Interviewer: The target is RimP, a ribosome maturation factor from an Erysipelotrichia bacterium, and the binder is a 75-residue miniprotein.

Target sequence: MLSIQKIESLIKPILEANGIGKFKVSRKSGKTPILEICIKKIDGEVDLDICEIVSNQISDALDRHDESNQPYVLDVCSFGAEEVLENENEILQHINDYVHIELKNPQKGLDSIDGTLTSFENNILSITYYVKGIKKQATINYENVKFIRLAVKI

Starting binder: MKKEYYLKPRILYAKEDKNGKKELVTYEIVVPGDNKEEAIKKIKEYKKELNKKDGKNKLLDEGLLPFSFRIKKRL

A model of the two together, with the target as the first chain:
Amino acid sequence: MLSIQKIESLIKPILEANGIGKFKVSRKSGKTPILEICIKKIDGEVDLDICEIVSNQISDALDRHDESNQPYVLDVCSFGAEEVLENENEILQHINDYVHIELKNPQKGLDSIDGTLTSFENNILSITYYVKGIKKQATINYENVKFIRLAVKI
Amino acid sequence: MKKEYYLKPRILYAKEDKNGKKELVTYEIVVPGDNKEEAIKKIKEYKKELNKKDGKNKLLDEGLLPFSFRIKKRL
Repeated sequence: MLSIQKIESLIKPILEANGIGKFKVSRKSGKTPILEICIKKIDGEVDLDICEIVSNQISDALDRHDESNQPYVLDVCSFGAEEVLENENEILQHINDYVHIELKNPQKGLDSIDGTLTSFENNILSITYYVKGIKKQATINYENVKFIRLAVKI
Repeated sequence: MKKEYYLKPRILYAKEDKNGKKELVTYEIVVPGDNKEEAIKKIKEYKKELNKKDGKNKLLDEGLLPFSFRIKKRL
């Protein structure tokens, strides 16, 4: 079976040609391994049509380079509504979006915060959230972010 | 090769425990279909049934629902 790094290099040109701006390759173990490839378009929403087109092209590319006869499932999917934001550039793309942030070190007794990301400037995230209908604000140093993902506001 | 289409439902509000605490429940299914139209139909039917089954849990169309296309290789 090909390494994740080799798979990424093989599929990157395919994804770019199809207008994909973010992707993540992971392998899920089990009786039948799953090769999961999450994709995000530069512009517009991922739908089933683009997932099928990309899947067929990736399948063909993997067949040309993988001499293994190992069974697996190729799973090309969109990111979910709870997409993990993995770097500063991704965070900057989601100003005014609802997020969940887990902290490396607790702030004011909280180890996580759910709220609207209002700004990210000079390594500082600003979050607006509500407690019992009362608007509150928090500032978080990016260095204290363990991870951040999109969230769905309840 | 078998092609599978599936929808990863997103649930914002699942249920309350006896202390009134709310929790988010996420369902993920694989909806097998021989073609795109059949798979889309089955996904819509599953979304409808999910909303009926839990009462307090709702599959919301608001926001992005994940889509997936699966190819079973060498199976």

What does the site look like?

Designer: It includes a target strand from Tyr72 to Cys77, an acidic helical face from Leu48 to Asp63, and nearby loops. Every structure here is computed, and each change in binding is a model's judgement of the interface, not a measurement.

Interviewer: Take R10N+L75S, in the binder's second strand and at its tail. Does it bind better?

Designer: The starting design has no reliable placement on the target, so neither old residue has known contacts. And no, predicted binding stays about the same. The candidate cannot be placed either.

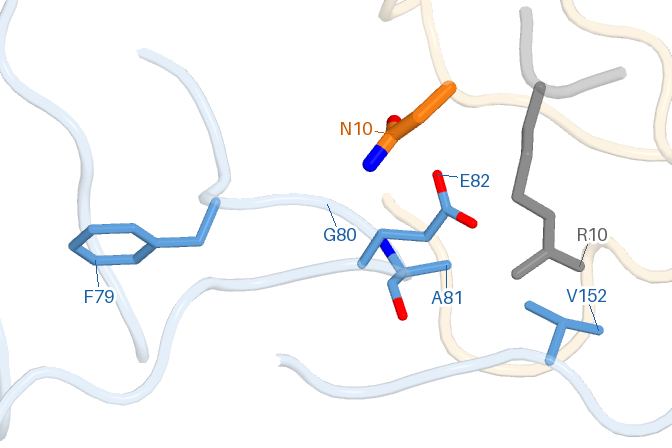
R10N near target Phe79, Ala81 and Glu82, with the old side chain gray, the new one orange and target residues blue. The close-ups each come from a single predicted structure, whose polar contacts are dashed; the text counts only contacts that most of the models share.

Interviewer: N57P changes a binder loop residue with no known partner. Does predicted binding hold, rise or fall?

Designer: It holds, for what little that is worth. Proline can stiffen a loop, but the docking remains uncertain.

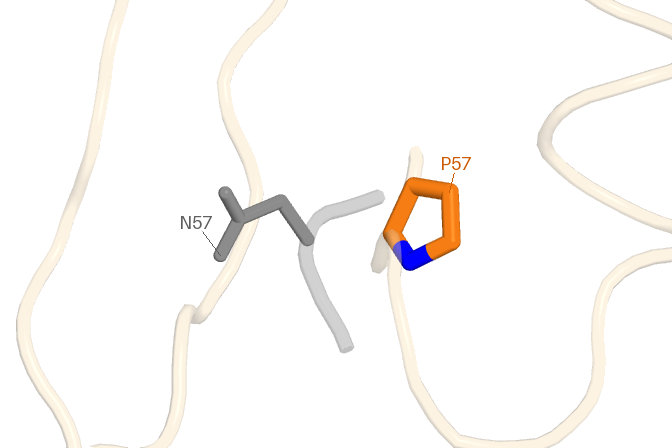
N57P, with no target residue close enough to draw.

Interviewer: Y6N+R70K+R74Q alters the binder's first and fourth strands, again without established contacts. Stronger, weaker or no change?

Designer: No change is predicted. These polar replacements leave the binder without a settled position.

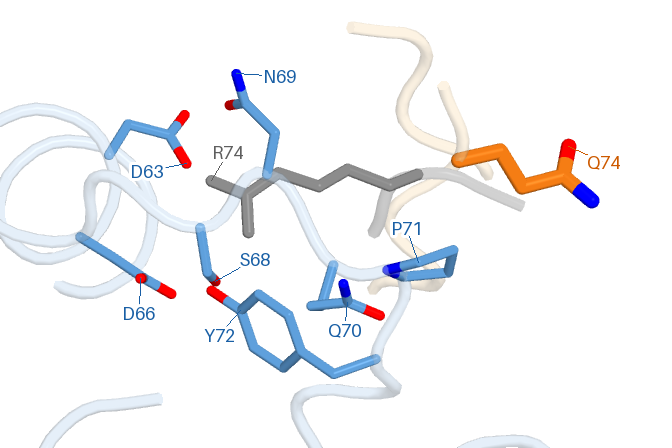
R74Q near target Asn69, Gln70 and Pro71.

Interviewer: K36H is in the binder's helix, where the lysine has no assigned partner. Does it favour or disfavour binding?

Designer: Neither, in the model. No dependable interface appears, so we keep the starting sequence.

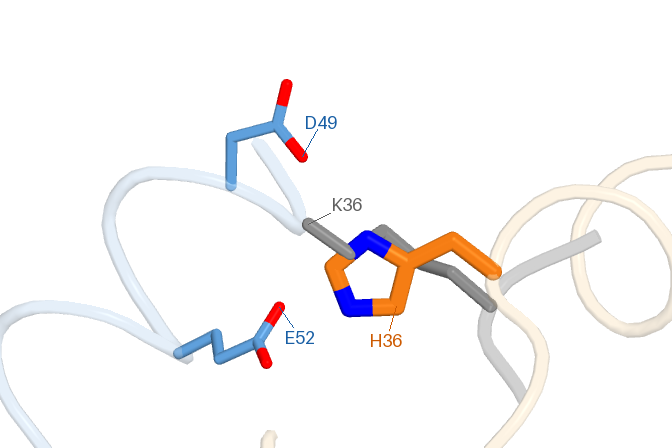
K36H near target Asp49 and Glu52.

Interviewer: P66Q+R74N changes two fourth-strand residues, neither with known contacts. Is that bad news?

Designer: No, it's good news: predicted binding improves, and this becomes the working design. The binder now has a defined position. Its Gln66 hydrogen-bonds to the backbone of target Ser78 and lies against Phe79 and Gly80. Its Asn74 rests on target Asn69 and Gln70, bonding to the latter's backbone. Proline lacks a backbone NH and suits strands poorly, so removing it may help this strand pair with the target's, though neither swap is tested alone.

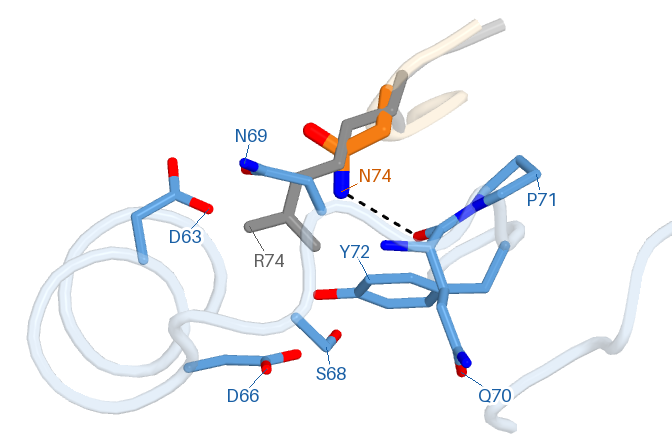
R74N near target Asn69, Gln70 and Pro71.

Interviewer: In A39V+Q66N+S68P, binder Ala39 grazes target Leu48, Gln66 holds target Ser78, and Ser68 hydrogen-bonds to target Asp75. Is the candidate better?

Designer: No, it is predicted to bind worse, and its placement becomes unreliable. I suspect the proline, which removes a hydroxyl and interrupts the pairing strand, but the other swaps could contribute.

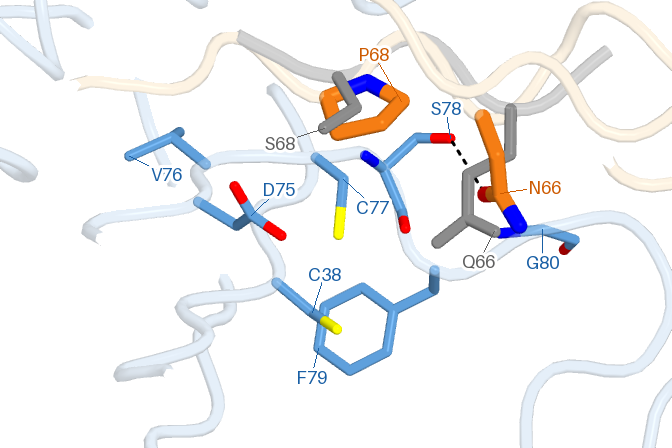
Q66N and S68P near target Asp75, Cys77 and Ser78.

Interviewer: Consider Y5H+K22R+I40L. Binder Tyr5 leans on and hydrogen-bonds to target Glu52, Lys22 meets target Ile154, and Ile40 brushes target Leu48. Does binding survive intact?

Designer: Yes, intact in the prediction. His5 only skims target Asn56, while Arg22 and Leu40 lightly touch the old partners. The tyrosine's bond seems dispensable, but with no gain the working design stays.

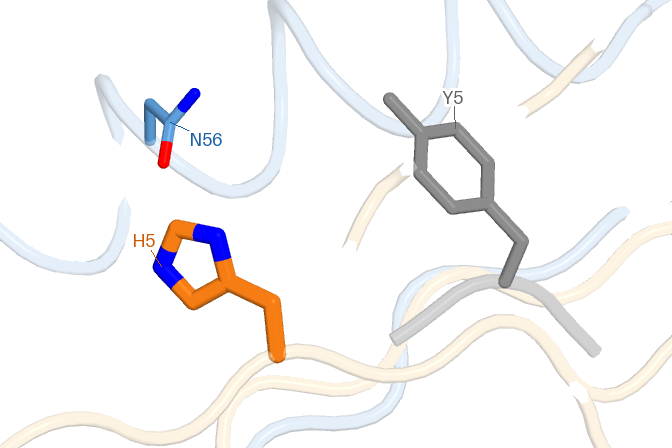
Y5H near target Asn56, with the old binder laid onto the new pose.

Interviewer: For R10M+L24Y, binder Arg10 has no lasting contact, and third-strand Leu24 sits against target Val152 and Ile154. Stronger, weaker or unchanged?

Designer: Unchanged, as modelled. Met10 reaches target Ala81, Tyr24 keeps Ile154 and hydrogen-bonds to target Glu82, and binder Leu12 also meets Ile154. However, binder Lys8 loses its salt bridge to target Asp75. Gains and losses may cancel.

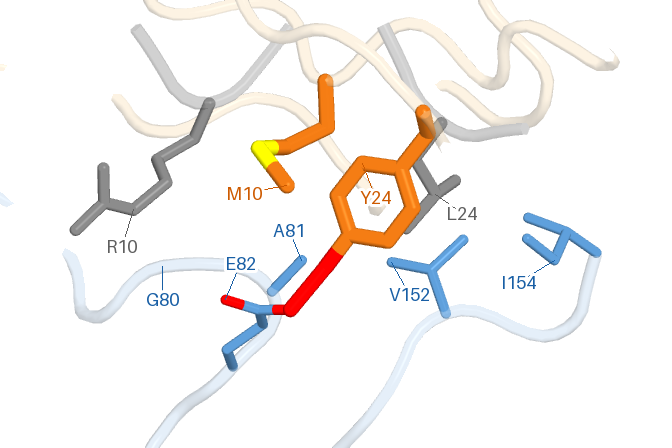
L24Y and R10M near target Ala81, Glu82, Val152 and Ile154.

Interviewer: With L60F+F67L, the binder's loop residue Leu60 touches target Val152. Its Phe67 covers target Asp47 and Leu48 and makes backbone bonds to Ser78. Favourable or unfavourable?

Designer: Neither, by prediction. Both replacements keep those contacts, although binder Leu64 leaves Val152. Position 67 apparently doesn't need a ring, and leucine offers the same backbone.

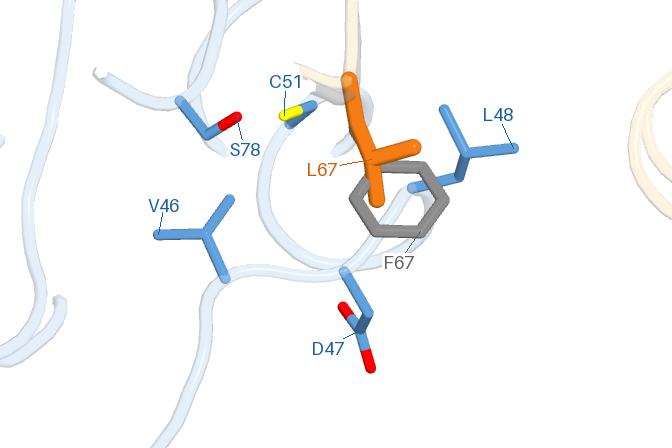
F67L near target Asp47, Leu48 and Ser78.

Interviewer: L12I+F67H+I71D changes that phenylalanine too. Binder Leu12 grazes target Ala81 and Val152, while Ile71 nestles against target Ser55 and Leu74, pairing backbones with the latter. Bad news?

Designer: Yes, predicted binding falls and the docking becomes uncertain. Two hydrophobic residues on the pairing strand turn polar. Putting aspartate against a leucine, beside an acidic helix, looks especially costly, though I can't separate the swaps.

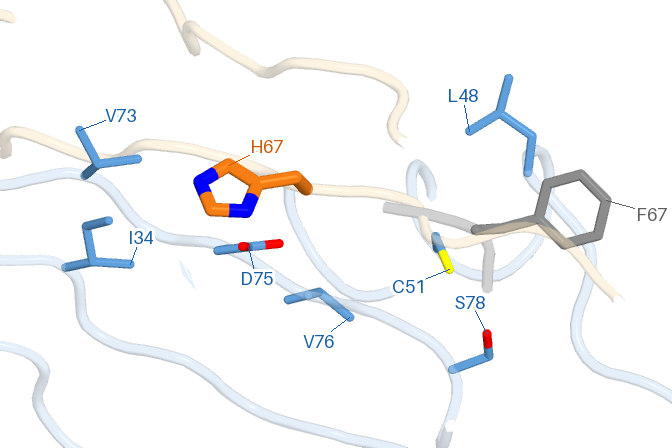
F67H near target Leu48, Cys51 and Ser78, with the variant laid onto the earlier design's pose.

Interviewer: In N51R+Q66R+F69I, the binder's helical Asn51 has no regular partner, and Gln66 bonds to target Ser78. Phe69 lies on target Cys51, Glu52 and Ser55, pairing backbones with Val76. Does binding go up?

Designer: No, it is predicted to stay about the same, though the binder shifts. Ile69 now pairs with target Leu74, suggesting the strand has slid along. Arg66 forms a salt bridge with target Glu36, Arg51 stays free, and binder Phe67 leaves target Asp47 and Leu48. It seems a different arrangement with no advantage.

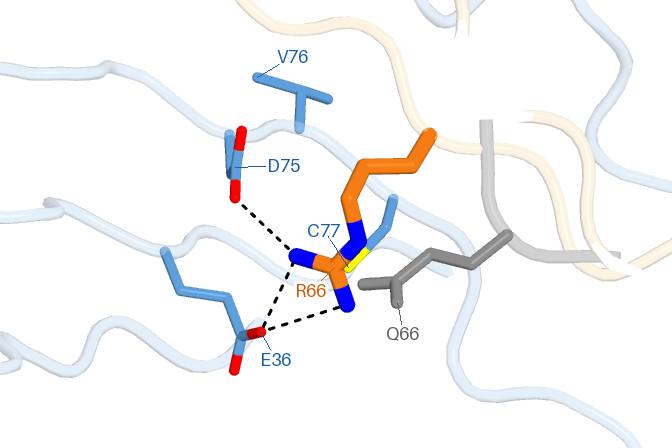
Q66R near target Glu36, Asp75 and Cys77, with the old binder laid onto the new pose.

Interviewer: L64H+F69W replaces binder Leu64, which touches target Ala81 and Val152, and Phe69 on the target helix. Does binding come through intact?

Designer: Yes, the model rates it about the same. Trp69 keeps the phenylalanine's contacts, so a larger ring evidently fits. His64 retains only Ala81, and binder Lys8 loses its bridge to target Asp75. The working design stands.

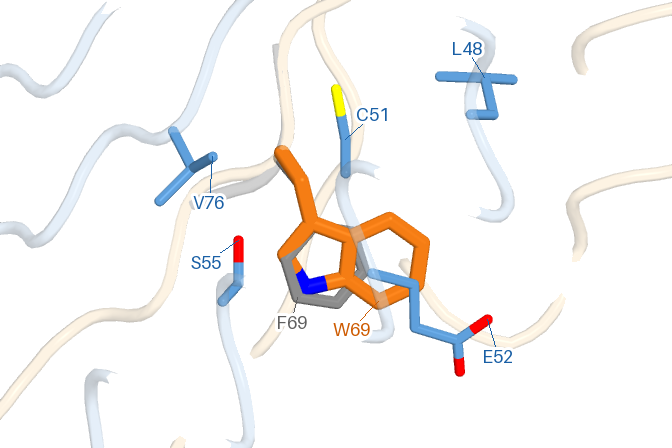
F69W near target Cys51, Glu52, Ser55 and Val76.

Interviewer: K8Y+K36Y+F69K changes Phe69 along with two lysines. The binder's loop residue Lys8 makes salt bridges to target Glu36 and Asp75, and its Lys36 to target Asp49 and Glu52. Stronger, weaker or no change?

Designer: Weaker in the prediction, with no trustworthy placement. The candidate removes both sets of salt bridges and puts a charge where a ring lay against the helix. Either could be responsible.

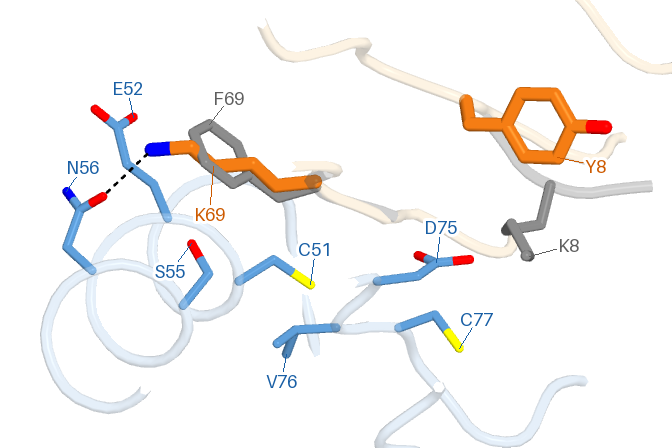
F69K and K8Y near target Cys51, Glu52 and Asp75.

Interviewer: R70I is a single swap in the pairing strand. Binder Arg70 lies over target Val73 and Asp75, forming a salt bridge with the aspartate. Does it favour or disfavour binding?

Designer: It strongly favours predicted binding, and becomes the working design. Ile70 simply rests on Asp75, binder Lys8 also loses its bridge there, and binder Lys36 settles against target Glu52. Those contacts hardly explain so large a gain. Isoleucine's branched side chain prefers strands, so it may steady the pairing segment.

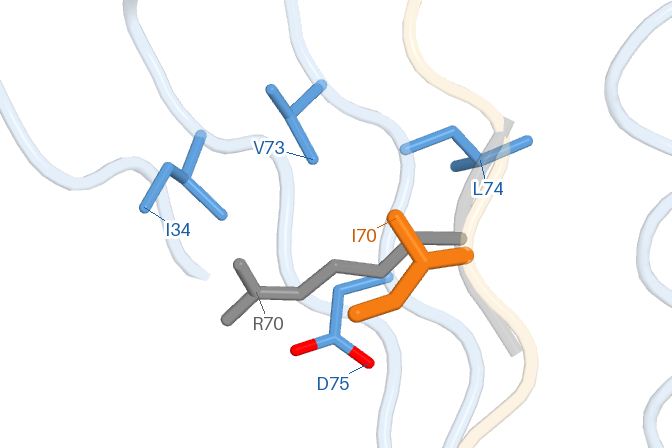
R70I near target Ile34, Val73 and Asp75.

Interviewer: In K44E+L59G+F67M, the binder's helical Lys44 and loop Leu59 have no persistent contacts, while Phe67 still covers target Asp47 and Leu48. Is this bad news?

Designer: No, predicted binding improves, and all three swaps enter the working design. Met67 keeps those contacts and the backbone bonds to target Ser78, and also reaches target Val46. Binder Leu60 gains contact with target Val152, while Glu44 and Gly59 stay off the interface. Flexible methionine may fit this corner better, but it can't take sole credit.

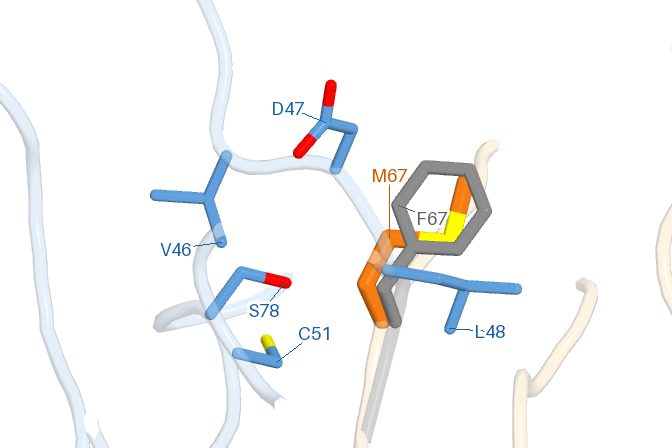
F67M near target Val46, Asp47, Leu48 and Ser78.

Interviewer: I43L+Y46K+K48E changes three binder helix residues that make no consistent contact. Does it bind better?

Designer: No, modelled binding is about the same. The replacements also stay clear of the target, which probably explains it, though binder Leu60 slips off target Val152.

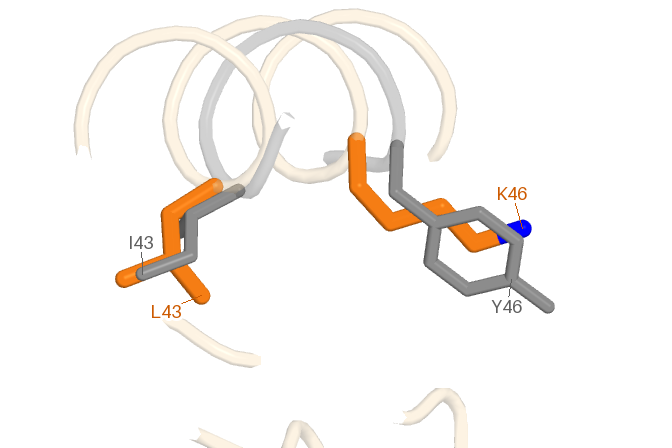
I43L and Y46K, with no target residue close enough to draw.

Interviewer: Y6K replaces a tyrosine in the binder's first strand that has no stable hold on the target. Does binding survive intact?

Designer: No, it is predicted to weaken. Lys6 merely brushes target Asp75. Despite a few gains elsewhere, binder Met1 leaves target Asn69, and binder Lys3 loses target Ser59 and Asp63. The tyrosine may help position its strand in the docked binder. Y6N seemed harmless earlier, but there was no settled interface to disturb.

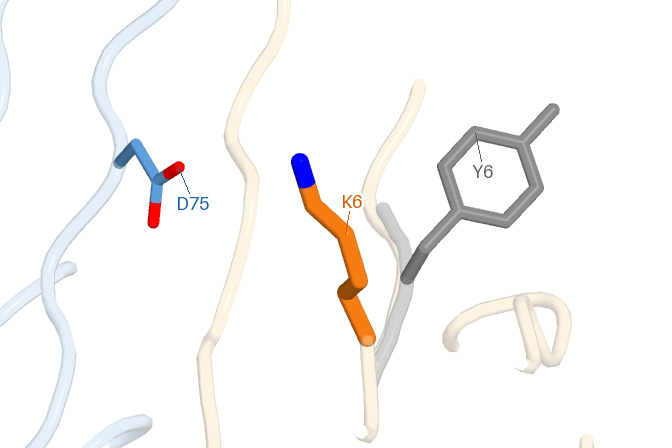
Y6K near target Asp75, with the old binder laid onto the new pose.

Interviewer: Which design comes out best overall?

Designer: The one carrying K44E+L59G+Q66 from proline, F67M, R70I and R74N, that is, K44E+L59G+P66Q+F67M+R70I+R74N. It is predicted to bind far better than the start, with a confidently modelled interface.

Its sequence: MKKEYYLKPRILYAKEDKNGKKELVTYEIVVPGDNKEEAIKKIEEYKKELNKKDGKNKGLDEGLLQMSFIIKKNL

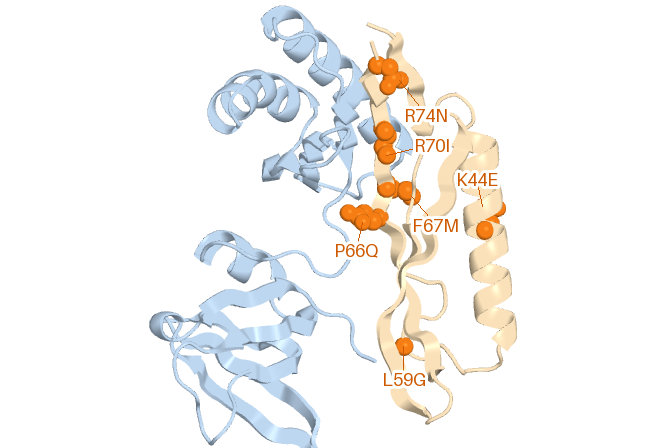
The whole final complex, with the target pale blue, the binder pale orange and side chains that differ from the start as orange spheres.

Interviewer: So what does this target want from a binder?

Designer: The predictions favour an unbroken strand paired with the target's. Binder positions 67, 69, 71 and 73 make backbone bonds to target Ser78, Val76, Leu74 and Tyr72. They favour hydrophobic side chains along it: methionine at 67 by target Val46 and Leu48, an aromatic ring at 69 against the helix, and isoleucine at 71 by Leu74. The clearest single lesson is isoleucine over arginine at 70, even at the cost of a salt bridge.

Around that core, binder Gln66 and Ser68 supply hydrogen bonds, Lys3 and Lys73 meet target Asp63, and Lys36 meets target Asp49 and Glu52. Binder leucines 24, 60 and 64 cover target Val152.

The predictions argue against proline in the pairing strand and against polar or charged residues at 67, 69 and 71, though that evidence comes from combined swaps. They also favour keeping binder Tyr6 over lysine, even though the tyrosine makes no lasting contact with the target.